A minibinder for a transposase Tc1-like domain

This site asks a binder to cover hydrophobic patches set among lysines and arginines, while also satisfying the backbone hydrogen bonds of an exposed strand edge. It belongs to a transposase Tc1-like domain-containing protein from Rhizopus oryzae.

Target sequence: MPRALPQDTQDSIKSALMSNKSPKDIAGEFGIYPKTVRRYRNKLFAPMVPATHGRHVLVSSAMKEYIKVLLIKGALKTAKNAHRMLMRLGYPMSYRSAINVLVSMGFHARRKKKQPLSTNNHRKQSGIK

The starting binder has 63 residues, forming two helices, an acidic loop and a short strand.

Starting sequence: SEDDMVIRYLAALFANGLPSKALTDLIVERVAEIFDREEEEEEEQEGSEEEEEEDDYYIYPNQ

Here is the predicted structure of the unmutated complex.
């Protein structure tokens, strides 16, 4: 049984878990038991589901604050704008990844879908009721 | 592009220290100008290109 892994190795395990590798695959790659990998995952992601897909880009805390201020003050209003900003700051990622970053910073994303019918969740529309 | 470089410079200014309220407001205003101009240019080019962005999302603070 190897001792505690070097920090660089631990960082590689974190990245593999974020890349949606299974604990069994990670255990084989790093020569540790799958239960050790699951325990490490639980410390990193509790209480969350281990399900990252595709590339994962780490946005610095300073740039998260920048984006946050821009959103709060209204310079950026949509996920499209925020994604474009992240790309411009040097963080290539998918549109979905950008939304995940915004949610992780404490923002909500609401889809701009077509309203099927009622506006304002509809006020007392007579004639229909 | 030039707007990309400006945005990165403003990000670096923000990141290098806690900007004052006045500096923060200037940074926000400049970024807003760039994004507003780009939306305006997209509409001038082809208004039918993204007239209905059903897959886009509005972003709101949690408070």
């Amino acid at each position: 049984m190897p001792r505690a892994l070097p920090q660089d190795t631990q960082d590689s395990i974190k990245s593999a878990l974020m890349s949606n590798k299974s604990p069994k695959d990670i255990a084989g790659e790093f020569g540790i038991y799958p239960k050790t990998v699951r325990r490490y995952r639980n410390k990193l992601f509790a209480p969350m589901v281990p399900a990252t897909h595709g590339r994962h880009v780490l946005v610095s805390s300073a740039m998260k604050e920048y984006i946050k201020v821009l959103l709060i003050k209204g310079a950026l209003k949509t996920a499209k704008n925020a994604h474009r900003m992240l790309m411009r700051l040097g963080y290539p990622m998918s549109y979905r990844s950008a939304i995940n970053v915004l949610v992780s910073m404490g923002f909500h994303a609401r889809r701009k879908k077509k309203q099927p019918l009622s506006t304002n969740n509809h006020r007392k529309q007579s004639g229909i009721k | 592009s030039e707007d990309d470089m400006v945005i990165r410079y403003l990000a670096a200014l923000f990141a290098n220290g806690l900007p004052s309220k006045a500096l923060t407001d200037l940074i926000v205003e400049r970024v807003a100008e760039i994004f507003d101009r780009e939306e305006e240019e997209e509409e001038e080019q082809e208004g039918s290109e993204e007239e209905e962005e059903e897959d886009d999302y509005y972003i709101y603070p949690n408070q």

All structures and binding outcomes here are computed predictions, and none comes from an assay. Each variant is made from the best design so far, and swaps carry forward only when they improve on it.

For the I34Y variant, the interface is predicted to bind worse. The binder's I34, in the second helix, only grazes target R88. With tyrosine the complex cannot be placed reliably, so the contacts offer no explanation.

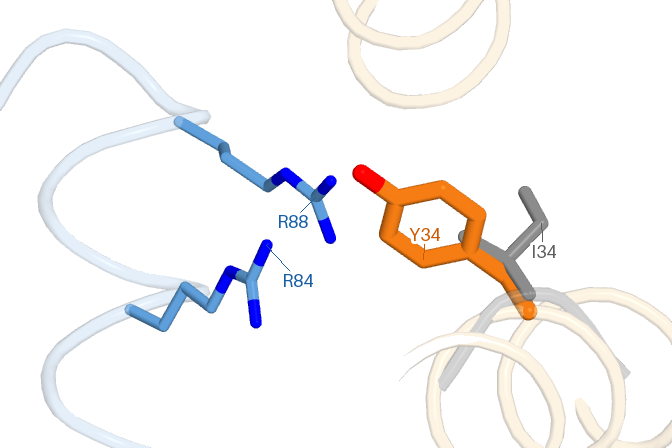
I34Y near target R84 and R88, with the old side chain gray, the new one orange and target residues blue. Here and below, any dashes link polar atoms that lie close in one sampled model; only those that persist from model to model count as bonds in the text.

Against the starting design, L10K with D56E lowers predicted affinity. Position 10, in the first helix, just brushes target Y66 either way. In the loop, glutamate keeps the backbone pairing and salt bridge with target K112, but loses aspartate's packing and its hydrogen bonds to K80 and Y95. The longer acid may fit poorly, though neither swap is tested alone.

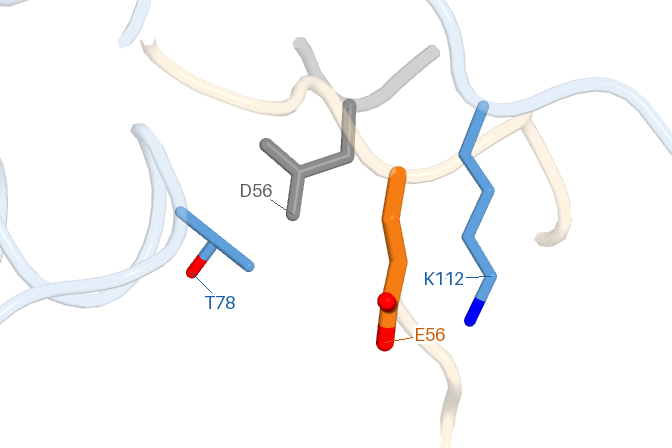
D56E beside target T78 and K112.

I7M is probably a neutral change for modelled binding, and is not kept. Methionine rests against target M85 and R88 as isoleucine does, suggesting some latitude in hydrophobic shape at this first-helix position.

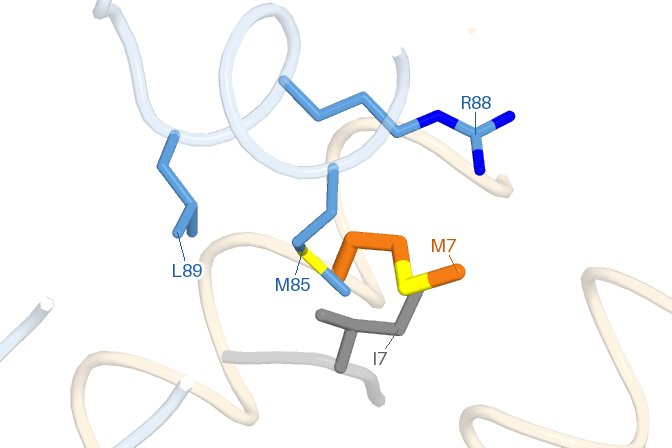
I7M with target M85, R88 and L89.

In binding terms, the Y60L variant is predicted to improve. This strand position keeps its backbone pairing with target H108 and its packing on R110, while adding packing and a further hydrogen bond to H108. Leucine may suit the space better than a ring, though the new contacts need not be the cause. Y60L carries forward.

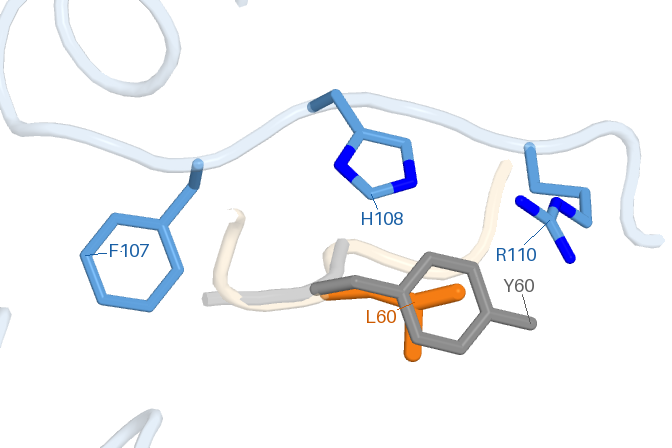
Y60L alongside target F107, H108 and R110.

For P61Q, the model gives weaker binding. At the end of the binder's strand, glutamine retains proline's contact with target F107 and also reaches I72. However, binder D56 loses its hydrogen bonds to target K80 and Y95, and binder Y58 leaves target T78. Proline's rigidity may help hold this whole segment in place.

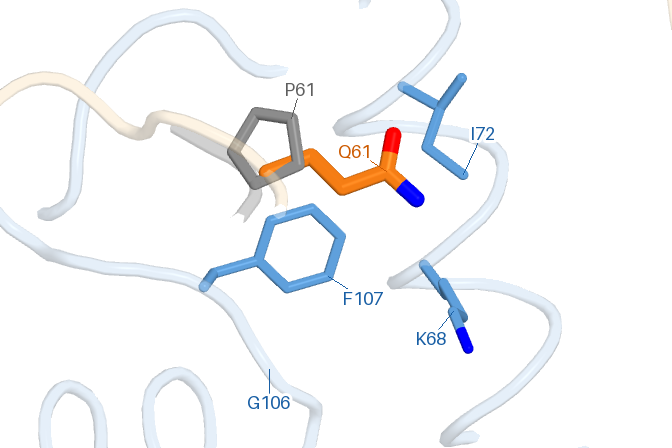
P61Q among target K68, I72, G106 and F107.

Relative to the best design so far, I7L leaves predicted affinity about level, so isoleucine stays. Leucine covers target M85 and R88 too, and this surface seems indifferent among the similarly sized hydrophobic residues tried.

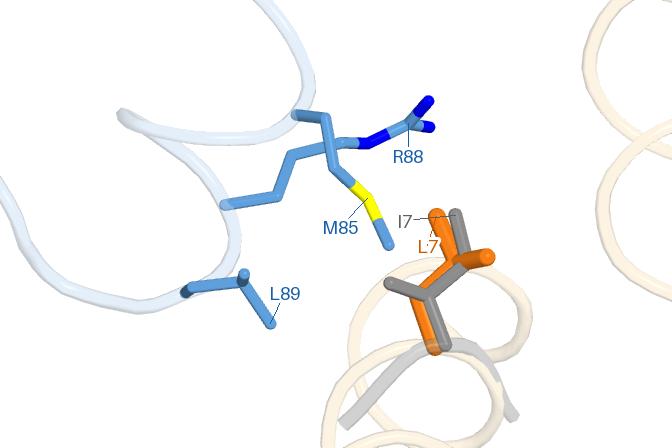
I7L with target M85, R88 and L89.

F14A is expected to make a poorer binder. From the first helix, phenylalanine spreads across target E65, Y66 and V69, whereas alanine reaches only Y66. The likely cost is the surface that the ring buries.

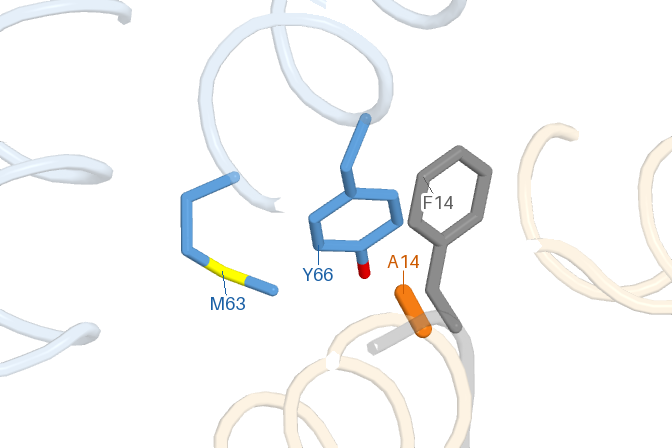
F14A near target M63 and Y66.

As for F35Y, computed binding improves. The ring, on the second helix, still lies against target L76, N81 and M85, although it gives up R84. Tyrosine adds hydrogen bonds to R88 and to the backbone of N81 and M85, so its hydroxyl plausibly satisfies polar groups bordering a hydrophobic patch. Binder A12 also picks up target L44. F35Y joins Y60L.

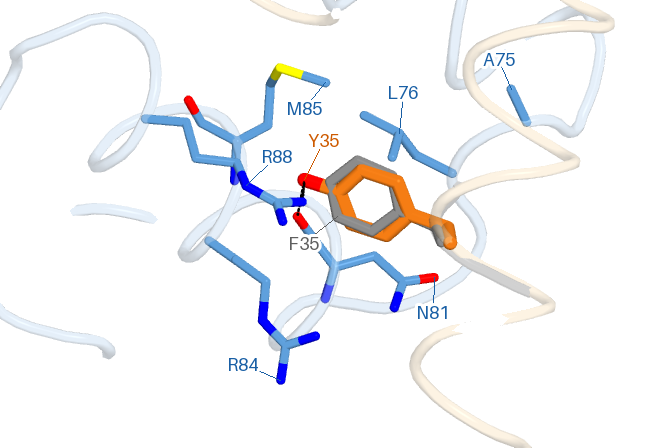
F35Y among target L76, N81, R84, M85 and R88.

For the R8V variant, the predicted interface is weaker. The binder's arginine, in the first helix, leans on target F45 and hydrogen-bonds to the backbone of R88. Valine scarcely reaches R88, and the binder shifts position, suggesting that this side chain is too short.

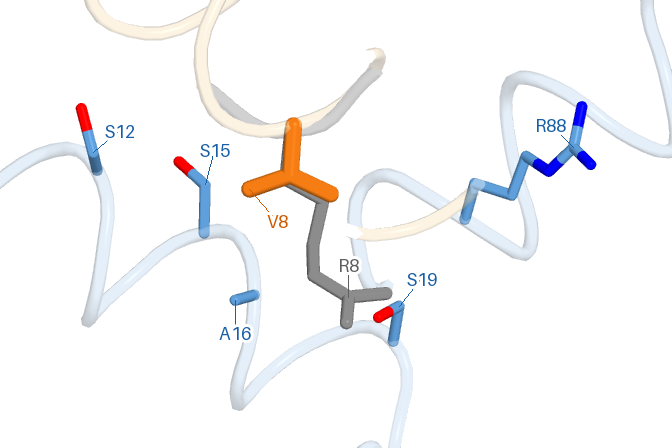
R8V with target S12, S15, A16, S19 and R88.

With the best design so far as the baseline, the reversion L60Y lowers computed affinity. This agrees with the earlier preference for leucine, yet here both residues make the same contacts with target H108 and R110. Binder A12 loses target L44 elsewhere, but the local contacts do not explain the preference.

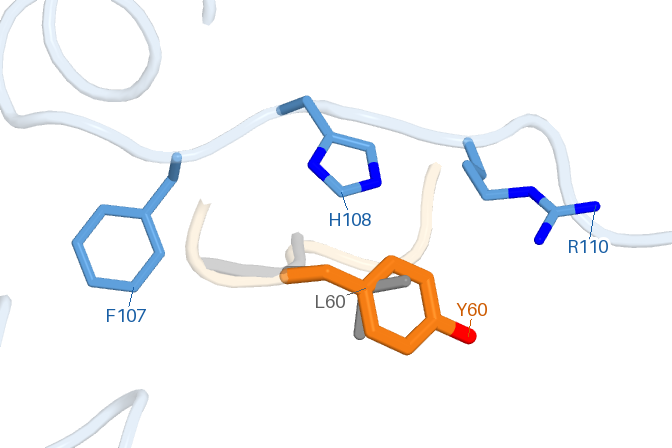
L60Y alongside target F107, H108 and R110.

D4L is predicted to be roughly neutral and is left behind. Near the start of the first helix, a salt bridge to target R88 gives way to packing on the same arginine. The binder moves and sheds some contacts elsewhere, so the new packing may offset those losses.

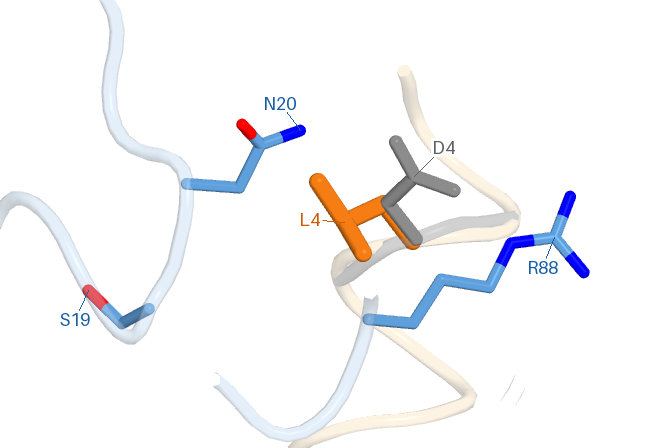
D4L near target S19, N20 and R88.

In modelled binding, the E38F variant is impaired. The second-helix glutamate forms salt bridges with target R84 and R88, while phenylalanine merely lies against R88. Here, packing appears a poor substitute for a negative charge shared by neighboring arginines.

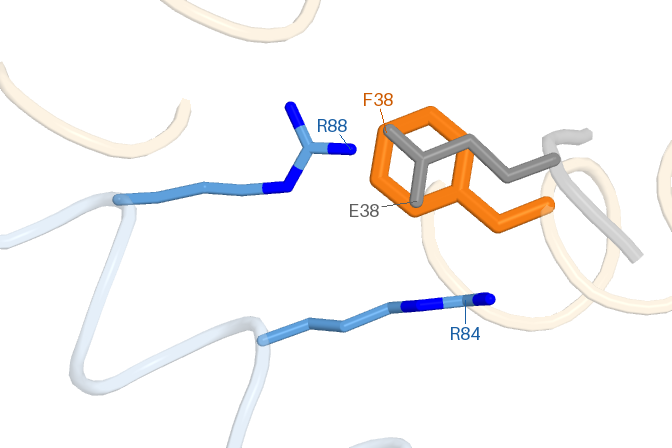
E38F beside target R84 and R88.

For M5F, the interface is predicted to bind much as before. Methionine, in the first helix, only skims target M18, whereas phenylalanine settles against R41. The added contact brings no evident benefit, and methionine stays.

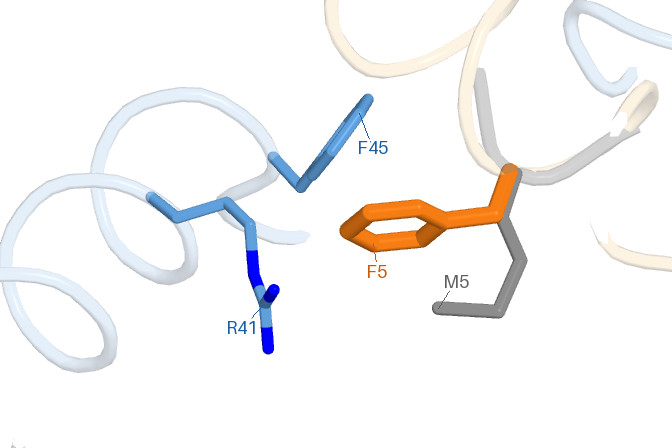
M5F near target R41 and F45.

Compared with the best design so far, Y35T with Y57T sharply lowers predicted affinity. Binder T35 replaces the ring's packing and polar network with a hydrogen bond to the backbone of target A75. In the strand, binder Y57 pairs with the backbone of target A79 and contacts Y95, I99 and A109 through R111; threonine retains only R110. The binder shifts as well. Losing either ring could be costly, and their shares cannot be separated.

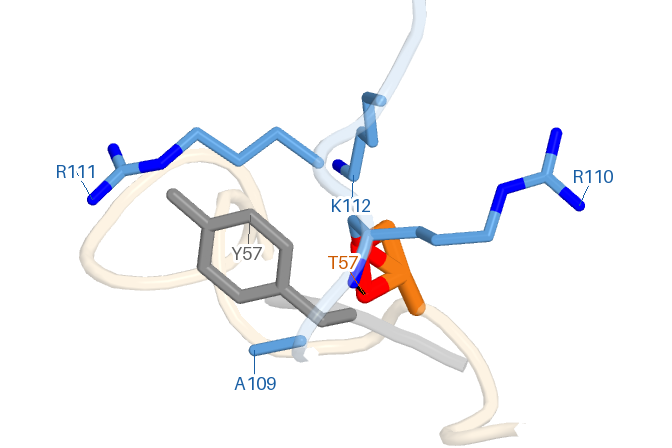
Y57T beside target A109, R110, R111 and K112.

F14L probably makes a worse binder, according to the prediction. Like alanine, leucine holds target Y66 but loses E65 and V69, and binder I27 also comes off Y66. Hydrophobicity alone seems insufficient, and both swaps point to the breadth of the aromatic ring.

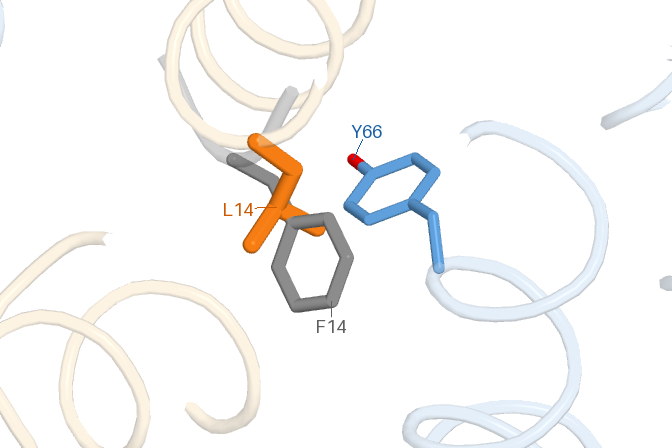
F14L next to target Y66.

Binding is predicted to be severely impaired in the variant with Y35H and I59V. Histidine contacts only target N81, giving up L76, M85 and R88. Valine preserves the strand's backbone pairing with target K77 and most of isoleucine's packing, but loses A109. Binder D56 also loses hydrogen bonds to target K80 and Y95. Both smaller side chains may underfill their sites, though neither can be singled out.

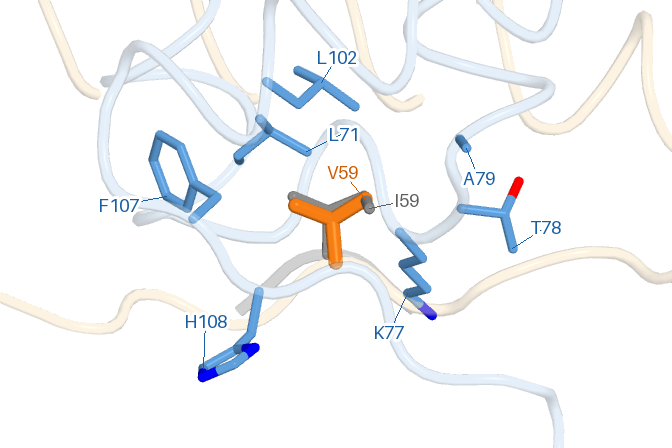
I59V among target L71, T78, A79, L102 and F107.

For Y57V with I59L, the computed interface binds worse. Valine touches target T78 and A79 but lacks tyrosine's backbone pairing and broad packing. Leucine makes no stable contact, whereas isoleucine nestles among target residues including L71, L102 and F107. The binder moves, suggesting that the swaps together unseat its strand.

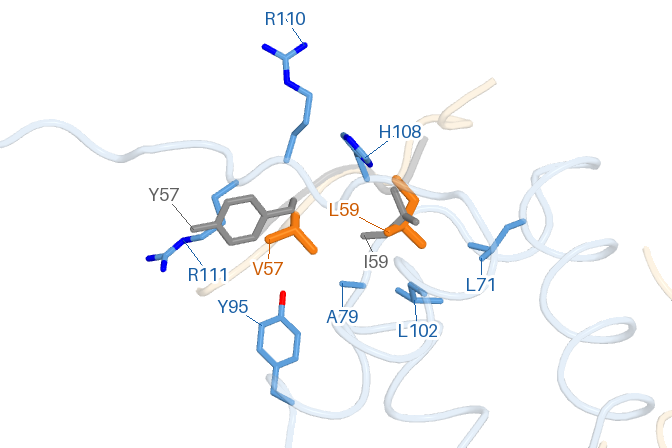
Y57V and I59L with target L71, A79, Y95, L102 and R110.

Against the best design so far, R8Y with E39D raises predicted affinity. Tyrosine gives up arginine's hydrogen bond to target R88 but extends its packing from F45 to M48 and L89, a hydrophobic cluster that should suit a ring. Nearby, binder A11, A12 and A15 gain contacts with target M48, F45 and P47, respectively. On the second helix, aspartate hydrogen-bonds to target N81, which glutamate only grazes. Either swap or both could account for the gain, and both carry forward.

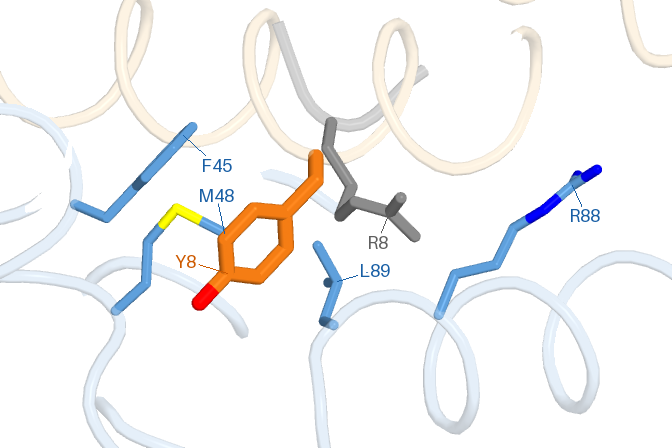
R8Y among target F45, M48, R88 and L89.

E51D is expected to give a weaker binder. Neither acid makes a lasting contact with the target from this loop position. Binder Y9, A11 and A12 lose packing on target M18, M48 and F45, respectively, but the contacts do not show how the loop swap would cause that.

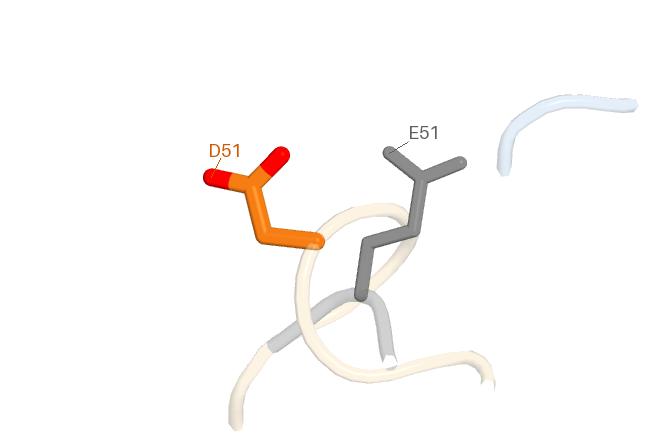
E51D, with no target residue close enough to draw.

The best design overall carries R8Y, F35Y, E39D and Y60L. It is predicted to bind far better than the start, with a confidently modelled interface.

Final sequence: SEDDMVIYYLAALFANGLPSKALTDLIVERVAEIYDREDEEEEEQEGSEEEEEEDDYYILPNQ

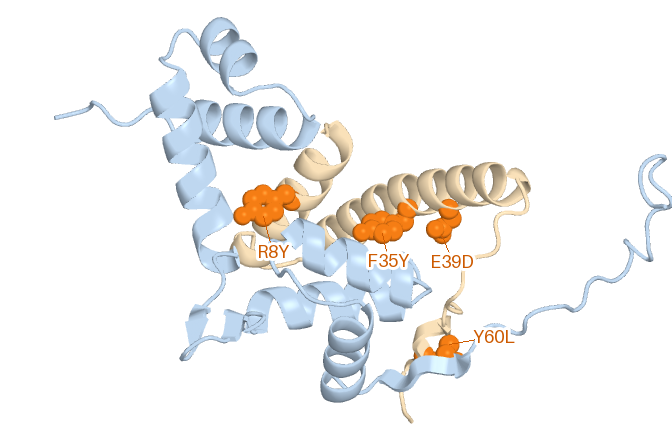
The final complex, with the target pale blue, the binder pale orange and side chains that differ from the start as orange spheres.

The predictions favor a binder whose helices present aromatic rings: F14 across target E65, Y66 and V69, and Y35 against L76, N81 and M85, with polar partners for its hydroxyl. Binder Y8, on target F45, M48 and L89, is favored together with D39 at target N81. Binder position 38 prefers an acid facing target R84 and R88, while positions 4, 5 and 7 tolerate the hydrophobic swaps tried.

Along the binder's strand, the predictions favor backbone pairing with the target, with leucine at 60 and proline at 61. They also support keeping the short acid D56, the aromatic Y57 and the branched I59, although that evidence comes from paired swaps. They argue against shrinking the side chains at 8, 14, 35 or 57, putting tyrosine at 34, trading the charge at 38 for a ring, or assuming that a conservative swap away from the interface, such as E51D, is harmless.